The binder covers a surface of a redoxin domain-containing protein from a Thermoleophilia bacterium, formed mostly by loops with short stretches of helix alongside. Exposed nonpolar side chains and prolines lie among charged groups, and the binder, a 65-residue minibinder, lays two helices across them. All structures and outcomes here are computed predictions, untested by experiment.

Target sequence: MALTVGDKAPDFTLKSNAQEEVTLSQELTKGPVVLAFFPLAFSGVCTKQFTDMGRDVDAWSENGARVFGVSVDHAYSLDAFAKSVGAEGITFLSDFQPRGEVAKKYGVFLDGPGITTRAMFVIDQGGKITHAEAMDAPPDMPDVEAARAAACAL

Starting binder: SEEEEEDERDIRYFEEQLAEVEEKLEEVERDPEKGEALAAAVREAIRHFREVLRRLRRRRAAAAQ

Folding the sequences together gives this model.
């Protein structure tokens, strides 16, 4: 079951597209966090989403929020993806090994295909989820603008 | 069944996505400015989409028995 508004965001450490470890609790000391879970890099839908978000990264960061994209892709693939869509202002996190461990904690892993669904979470510095939308099926898109508004309201 | 309908929808979706990514690979390979790192990443994405389809098709086959 996907996490909802008011839940404590599970902590995690994942490797980024820059090959660095990122720990959610450490990032929350610096500012709020936006997590954008997505199924697979390079799909047309993911490409458009992150092209748009990457273009507007300053709008997401108005209150110091940091934006992370999370998928089961390998970190090297995520780095190439980030560069190809011009989203260098977004850090991508590899939930590759153990596969989908973080997505499972957030309740957004699809066991059948072995990928994450599309989901948006906004997390305040106290570690509380203040916005949550998780789609039931891979073709469905979350309301990305609503998540941006929630991040900006923090 | 509802599970069979979900599998068929997801299979169709990922078949379409795979076709799009395969087309992207052709574009990347034609453009020397894109570089080998991007081409390699797109090839890995294709392998990943194929594995997703394999899992979904296997689940569909098991449900049909």

The binder's first helix runs past the target's Gly44, Pro138 and Pro139, while its second crosses the target's Phe42, Leu40 and Pro113. Every mutation is made in the binder, on the running best, which is initially the starting design.

## Variant 1: positions 9, 24 and 52

What does Arg9→Val/Lys24→Tyr/Val52→Ile do? Arg9 grazes the target's Ala137, Lys24 rests on its Phe42, and Val52 lies against its Ile115.

The result is a large predicted loss. The variant cannot be placed on the target with confidence, so no contacts are available to explain it.

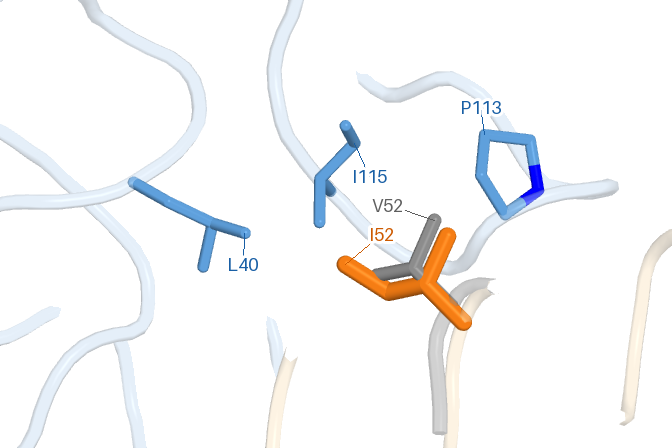
Val52→Ile beside target Leu40, Pro113 and Ile115, with the old side chain gray, the new one orange and the target's residues blue. Dashes in these pictures mark polar contacts in a single prediction; only those that persist from model to model count as bonds in the text.

## Variant 2: positions 13, 17 and 38

How does Tyr13→Lys/Gln17→Met/Leu38→Gln fare? Tyr13 covers target Pro138 and Pro139 and hydrogen-bonds to target Arg118. Gln17 bonds to the target's Gly44 backbone, and Leu38 meets its Phe42.

A large loss is predicted, with no reliable placement. Plausibly, polar groups suit the proline and phenylalanine surfaces poorly, and methionine cannot replace glutamine's hydrogen bond.

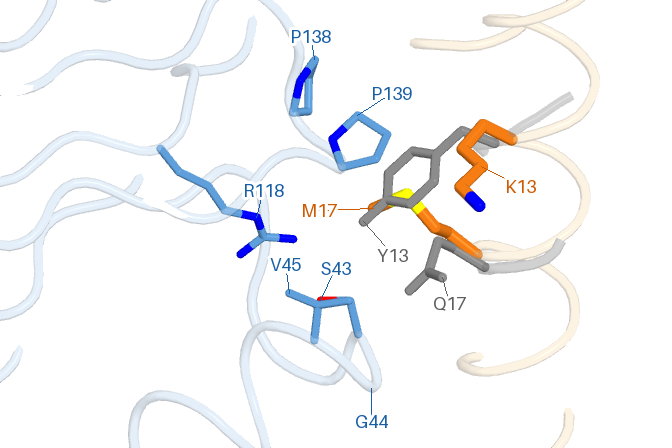
Tyr13→Lys/Gln17→Met near target Gly44, Arg118, Pro138 and Pro139.

## Variant 3: positions 48 and 49

What follows from His48→Met/Phe49→His? His48 contacts target Leu40 and Val72 and hydrogen-bonds to target Asp73 and Arg99. Phe49 sits against the target's Leu40 and Ser43.

This is a predicted gain, and the variant becomes the running best. Met48 keeps the nonpolar contacts without the hydrogen bonds, and His49 still touches target Leu40. A flexible, nonpolar side chain may suit position 48 better, though either mutation could be responsible.

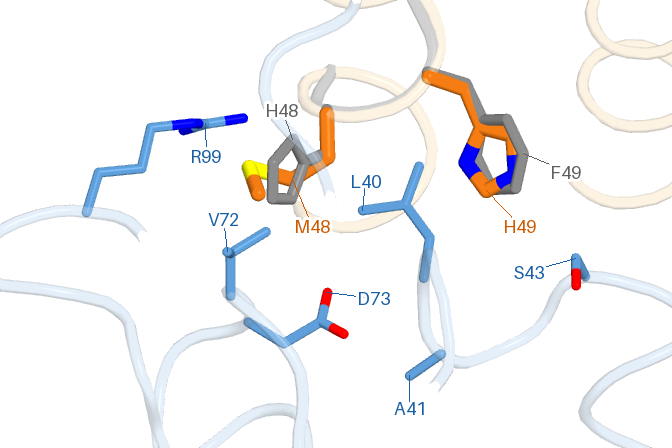
His48→Met/Phe49→His with target Leu40, Ser43, Val72, Asp73 and Arg99.

## Variant 4: positions 37 and 44

Where does Ala37→Leu/Glu44→Ile lead? Ala37 brushes target Ala80, while Glu44 leans on target His74 and hydrogen-bonds to it.

It leads to a predicted loss. Leu37 finds no lasting partner, Ile44 only skims target Ser77, and binder Ala41 loses its contact with that serine. Giving up the polar pairing with the histidine is a likely cost.

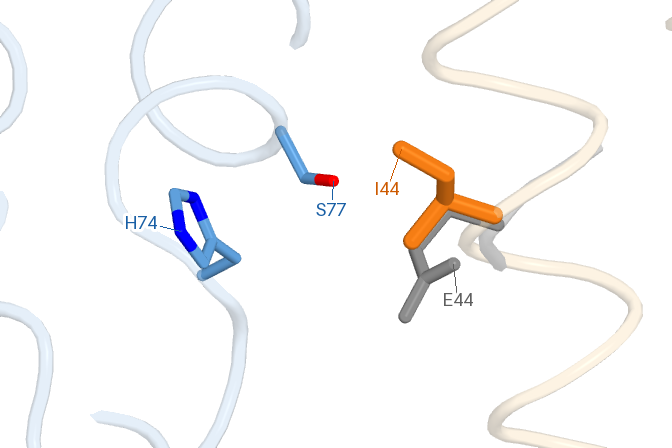
Glu44→Ile near target His74 and Ser77.

## Variant 5: positions 13, 14, 38 and 56

What is the effect of Tyr13→Phe/Phe14→Met/Leu38→Asn/Leu56→Val? Tyr13 lies on target Val45, Pro138 and Pro139 and bonds to target Arg118. Phe14 touches the target's Ile115 and Pro138, Leu38 its Phe42, and Leu56 its Pro113.

The predicted loss is large, and the binder's position becomes uncertain. Trimming nonpolar contacts on both helices at once may be the cause, but no single mutation can be blamed.

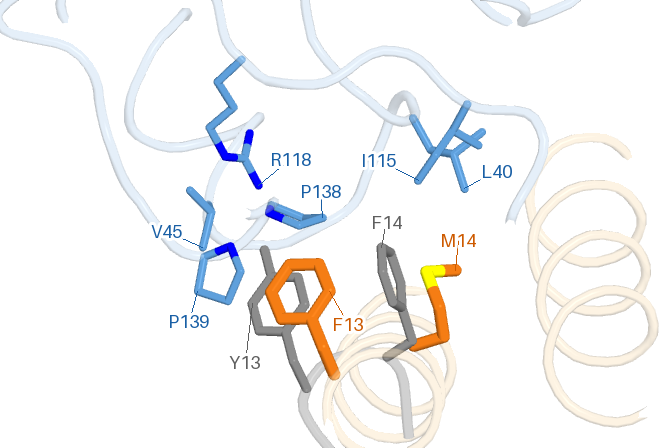
Tyr13→Phe/Phe14→Met among target Val45, Ile115, Arg118, Pro138 and Pro139.

## Variant 6: positions 49, 52, 56 and 59

How does the second helix respond to His49→Phe/Val52→Glu/Leu56→Ile/Arg59→Asn? His49 meets target Leu40 and Leu56 meets target Pro113. Val52 lightly touches both and target Ile115, while Arg59 grazes target Gly112.

A large predicted loss follows, without a dependable model of the complex. The starting design accommodated Phe49, so a likelier suspect is Glu52, which would put a charge among nonpolar groups.

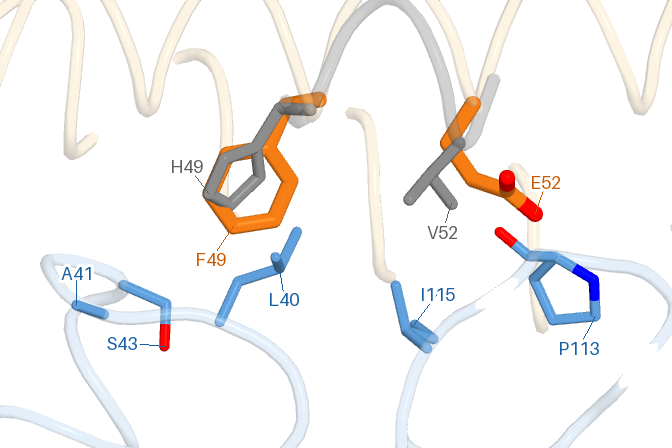
His49→Phe/Val52→Glu beside target Leu40, Ser43, Pro113 and Ile115.

## Variant 7: positions 13, 38, 42 and 44

What comes of Tyr13→Trp/Leu38→Ile/Val42→Tyr/Glu44→Gln? Tyr13 spans target Val45, Pro138, Pro139 and Arg118. Leu38 and Val42 flank the target's Phe42, and Glu44 bonds to its His74.

Together they bring a large predicted loss. The new side chains keep the nonpolar contacts, but the hydrogen bonds to target Arg118 and His74 disappear, and binder Ala41 leaves target Ser77. The bulkier rings may also shift how the helices sit.

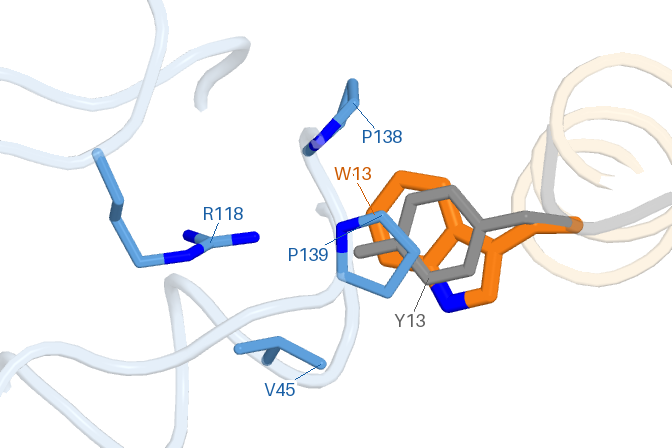
Tyr13→Trp against target Val45, Arg118, Pro138 and Pro139.

## Variant 8: positions 49 and 52

What does His49→Tyr/Val52→Asn change? His49 rests on target Leu40, and Val52 sits loosely among the target's Leu40, Pro113 and Ile115.

Here the prediction is a large loss. Tyr49 keeps its predecessor's contact, and Asn52 touches target Pro113 and hydrogen-bonds to target Arg99. However, binder Gln17 loses target Ser43 and Gly44, and binder Glu44 slips off target His74, suggesting that the local change unsettles both helices.

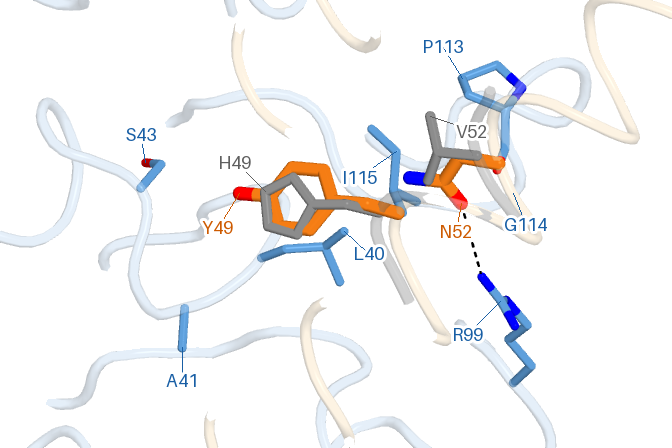
His49→Tyr/Val52→Asn with target Leu40, Arg99, Pro113 and Ile115.

## Variant 9: positions 13, 37, 44 and 52

How does Tyr13→Asp/Ala37→Val/Glu44→Gln/Val52→Phe compare? Tyr13 covers target Val45, Pro138 and Pro139, and Glu44 bonds to target His74. Ala37 just reaches the target's Ala80, as Val52 does its Leu40, Pro113 and Ile115.

No trustworthy placement emerges, and the predicted loss is large. Aspartate probably cannot replace a ring over the prolines, and phenylalanine may crowd position 52.

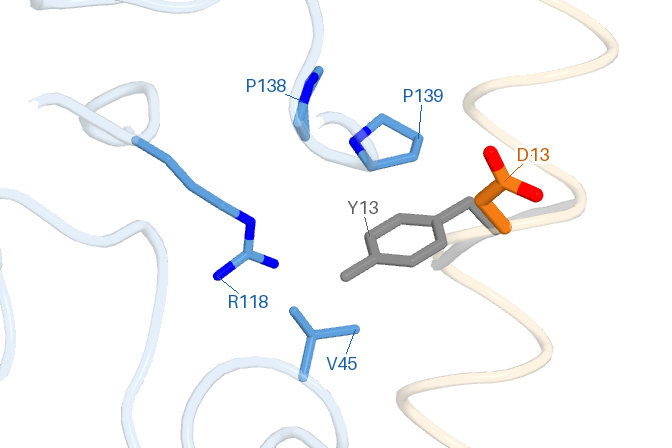
Tyr13→Asp, with the variant laid onto the earlier design's pose, near target Val45, Arg118, Pro138 and Pro139.

## Variant 10: positions 20 and 41

What happens with Glu20→Asp/Ala41→Gln? Glu20 skims target Gly44, and Ala41 nestles against target Phe42 and Ser77.

The pair gives a predicted loss. Asp20 touches much as before. Gln41 reaches target Tyr76 and Ala80 and hydrogen-bonds to target Ser77, but leaves target Phe42. Close contact with that ring may be worth more than the added polar bonds.

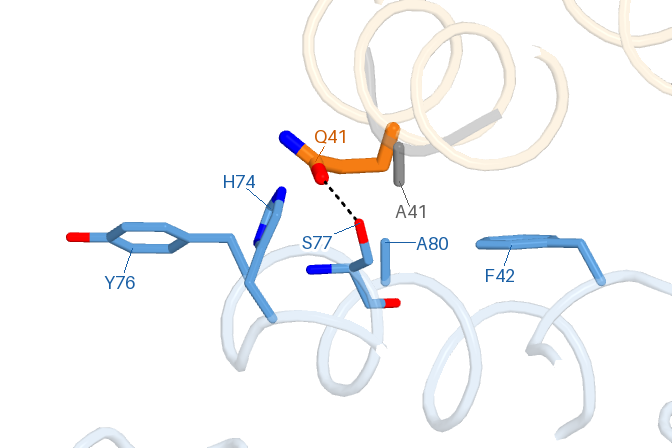
Ala41→Gln among target Phe42, Tyr76, Ser77 and Ala80.

## Variant 11: positions 14 and 48

What does Phe14→Ile/Met48→Lys do to the interface? Phe14 bridges target Ile115 and Pro138, and Met48 lies on target Leu40 and Val72.

It causes a large predicted loss. Ile14 has no stable contact, Lys48 trades nonpolar packing for a place near target Arg99, and binder Ala41 loses target Ser77. Shorter reach and repulsion between positive charges probably both contribute.

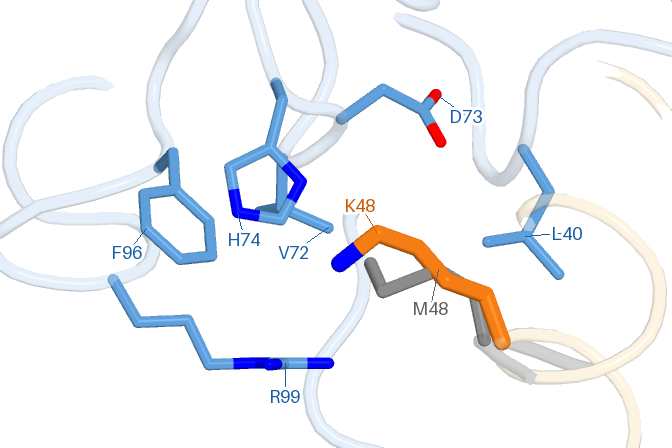
Met48→Lys near target Leu40, Val72, Asp73 and Arg99.

## Variant 12: positions 10, 13, 20 and 40

Where does Asp10→Trp/Tyr13→Phe/Glu20→Gln/Ala40→Arg take the design? Asp10 brushes target Pro138 and Pro139, while Tyr13 covers them and bonds to target Arg118. Glu20 grazes target Gly44, and Ala40 has no regular partner.

The outcome is a predicted gain, and all four mutations enter the running best. Trp10 spreads over target Leu110, Pro113, Ala137 and Pro138. Phe13 keeps its nonpolar contacts without the hydrogen bond, Gln20 changes little, and Arg40 lies against target Tyr76. Binder Arg9 now meets the target's Pro139 and forms a salt bridge with its Asp140, and binder Gln17 adds a bond to its Val45 backbone. Tryptophan's broad face is a plausible contributor, although it is not tested alone.

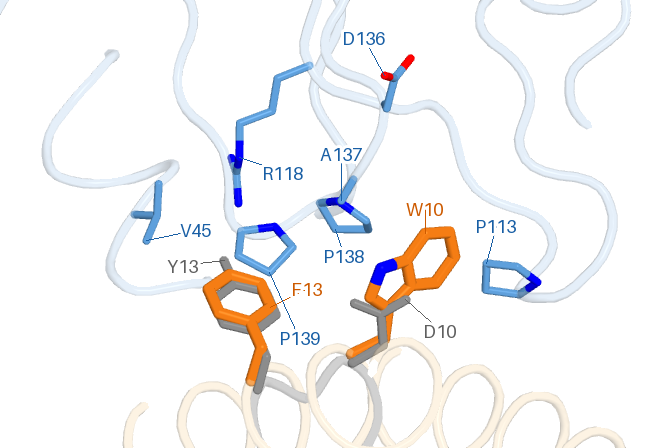
Tyr13→Phe/Asp10→Trp with target Val45, Pro113, Arg118, Ala137, Pro138 and Pro139.

## Variant 13: positions 7, 24 and 59

What is the result of Asp7→Tyr/Lys24→Leu/Arg59→Leu? Neither Asp7 nor Lys24 holds a consistent contact in the running best, and Arg59 skims target Gly112 and Pro113.

A gain is predicted, so this variant takes over as the running best. Tyr7 has no lasting contact, Leu24 brushes target Phe42, and Leu59 settles against target Gly112. Leucine may suit these uncharged edges better, though such modest changes explain the result only partly.

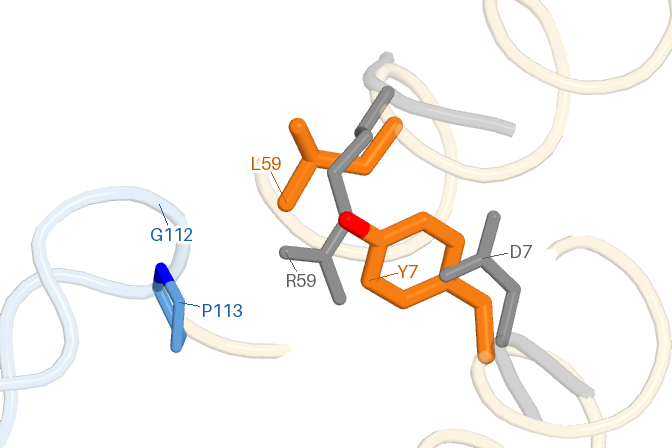
Arg59→Leu/Asp7→Tyr, with target Gly112 and Pro113.

## Variant 14: positions 6, 9, 17 and 44

How does Glu6→Gln/Arg9→Tyr/Gln17→Asn/Glu44→Ile perform? Glu6 grazes target Ala137, and Arg9 pairs with target Asp140. Gln17 bonds to the target's backbone at Gly44 and Val45, and Glu44 touches its His74.

The set yields a predicted loss. Gln6 loses contact, Tyr9 replaces the salt bridge with a hydrogen bond, the shorter Asn17 misses target Val45, and Ile44 moves to target Tyr76. Binder Phe14 and Ala41 gain contacts, but binder Trp10, Phe13 and Leu38 lose some, which suggests a less favorable seating.

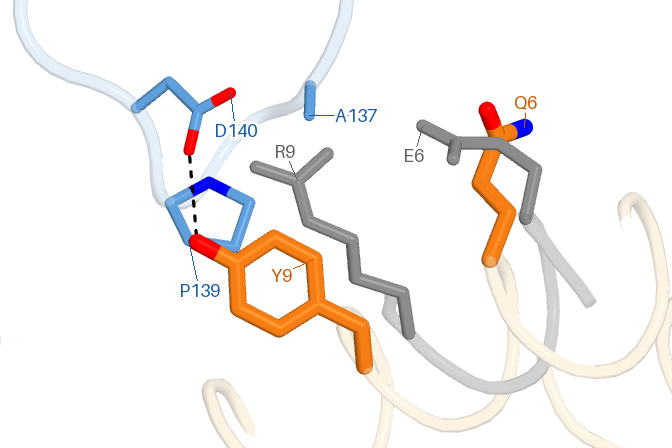
Arg9→Tyr/Glu6→Gln beside target Ala137, Pro139 and Asp140.

## Variant 15: positions 6, 14, 55 and 56

What does Glu6→Asp/Phe14→Tyr/Arg55→Tyr/Leu56→Glu bring? Glu6 brushes target Ala137, and Phe14 touches target Ile115 and Pro138. Arg55 and Leu56 rest on the target's Pro113, with Arg55 near its like-charged Arg99.

It brings a large predicted loss. Tyr55 removes the charge conflict and meets target Gly112 and Pro113, but Asp6 and Glu56 have no firm partner and Tyr14 loses target Ile115. Although binder Val52 gains target Pro113, binder Trp10 and Leu59 lose contacts with that loop. Reduced nonpolar coverage probably outweighs any electrostatic relief.

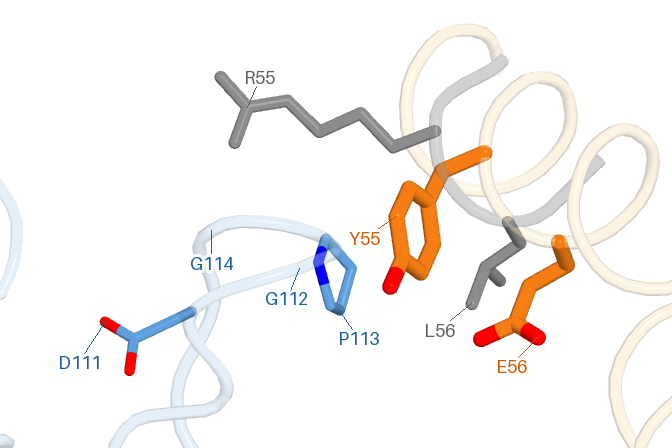
Arg55→Tyr/Leu56→Glu along target Asp111, Gly112, Pro113 and Gly114.

## Variant 16: positions 13, 49 and 52

What follows from Phe13→Val/His49→Trp/Val52→Thr? Phe13 covers target Val45, Pro138 and Pro139. His49 meets the target's Leu40 and Ser43, and Val52 its Ile115.

The variant shows a large predicted loss. Trp49 and Thr52 keep the old contacts, and Trp49 adds a bond to the target's Ala41 backbone. Val13, however, reaches only target Pro139, and binder Gln17 loses its backbone bonds, though binder Gln20 picks one up. Valine seems too small to replace the ring.

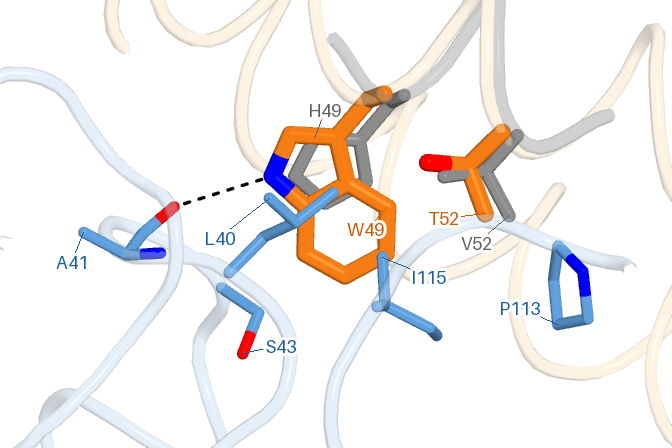
His49→Trp/Val52→Thr with target Leu40, Ala41, Ser43 and Ile115.

## Variant 17: positions 42, 48 and 59

How does Val42→Lys/Met48→Lys/Leu59→Asn fare? Val42 touches the target's Phe42, Met48 its Leu40, and Leu59 its Gly112.

The loss predicted here is large. Lys42 and Asn59 keep their partners, but Lys48 leaves target Leu40 and approaches target Arg99. This repeats the charge conflict of variant 11, strengthening the inference that lysine is poorly suited to position 48.

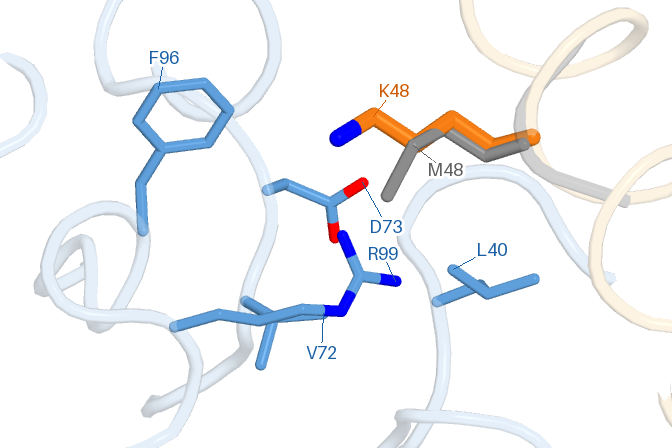
Met48→Lys beside target Leu40, Val72, Asp73 and Arg99.

## Variant 18: positions 37, 44 and 45

What is the effect of Ala37→Ser/Glu44→Leu/Ala45→Ile? Ala37 skims target Ala80, Glu44 leans on target His74, and Ala45 sits against target Phe42.

It amounts to a predicted loss. Ser37 bonds through its backbone to target Tyr76, Ile45 extends to target Ala41 and Ser77, and binder Glu51 pairs with target Arg99. Yet Leu44 leaves target His74, and binder Trp10, Phe13 and Gln17 all lose contacts. Added bulk under the second helix may tilt the first away.

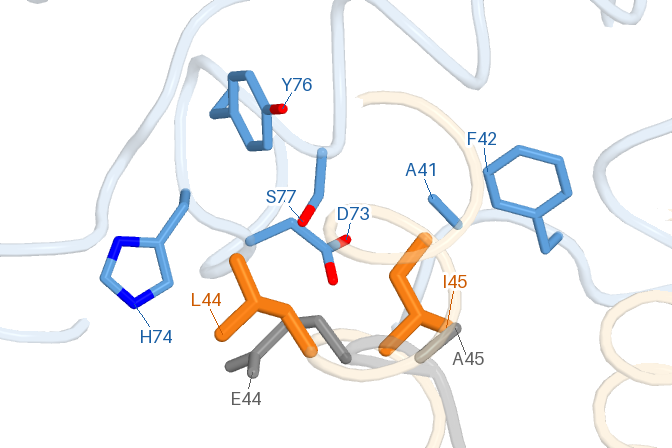
Ala45→Ile/Glu44→Leu among target Ala41, Phe42, His74, Tyr76 and Ser77.

## What the predictions favor

The best design overall is variant 13, which also carries the mutations of variants 3 and 12. It shows a large predicted gain over the start, with a confidently modelled interface.

Final binder: SEEEEEYERWIRFFEEQLAQVEELLEEVERDPEKGEALARAVREAIRMHREVLRRLRRLRAAAAQ

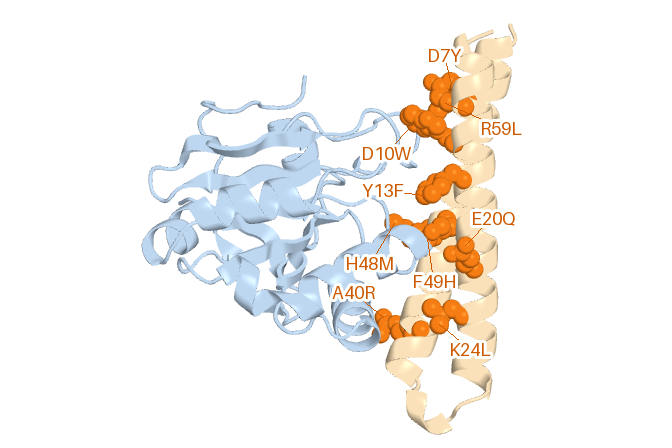
The whole final complex, with the target pale blue, the binder pale orange and side chains that differ from the start as orange spheres.

Because mutations come in groups, preferences at single positions remain inferences. On the first helix, the predictions favor aromatic rings at 10, 13 and 14, covering the target's Pro138, Pro139 and neighboring nonpolar residues. Binder Gln17 has the reach to bond to the target's Gly44 and Val45 backbone, and binder Arg9 complements its Asp140.

On the second helix, they favor Leu38 and Val42 around the target's Phe42, with small alanines at 41 and 45. Binder Glu44 and Arg40 meet target His74 and Tyr76, and binder Met48 and His49 cover target Leu40. Aliphatic side chains at 52, 56 and 59 line the target's loop from Gly112 to Ile115. Every variant replacing Glu44 or Val52 is a predicted loss.

The changes to avoid are a positive charge at 48 near target Arg99, small or charged residues at 13, polar groups on the nonpolar patches, and extra bulk at 41 or 45. New hydrogen bonds tend not to pay in these predictions when established nonpolar contacts are lost along the way.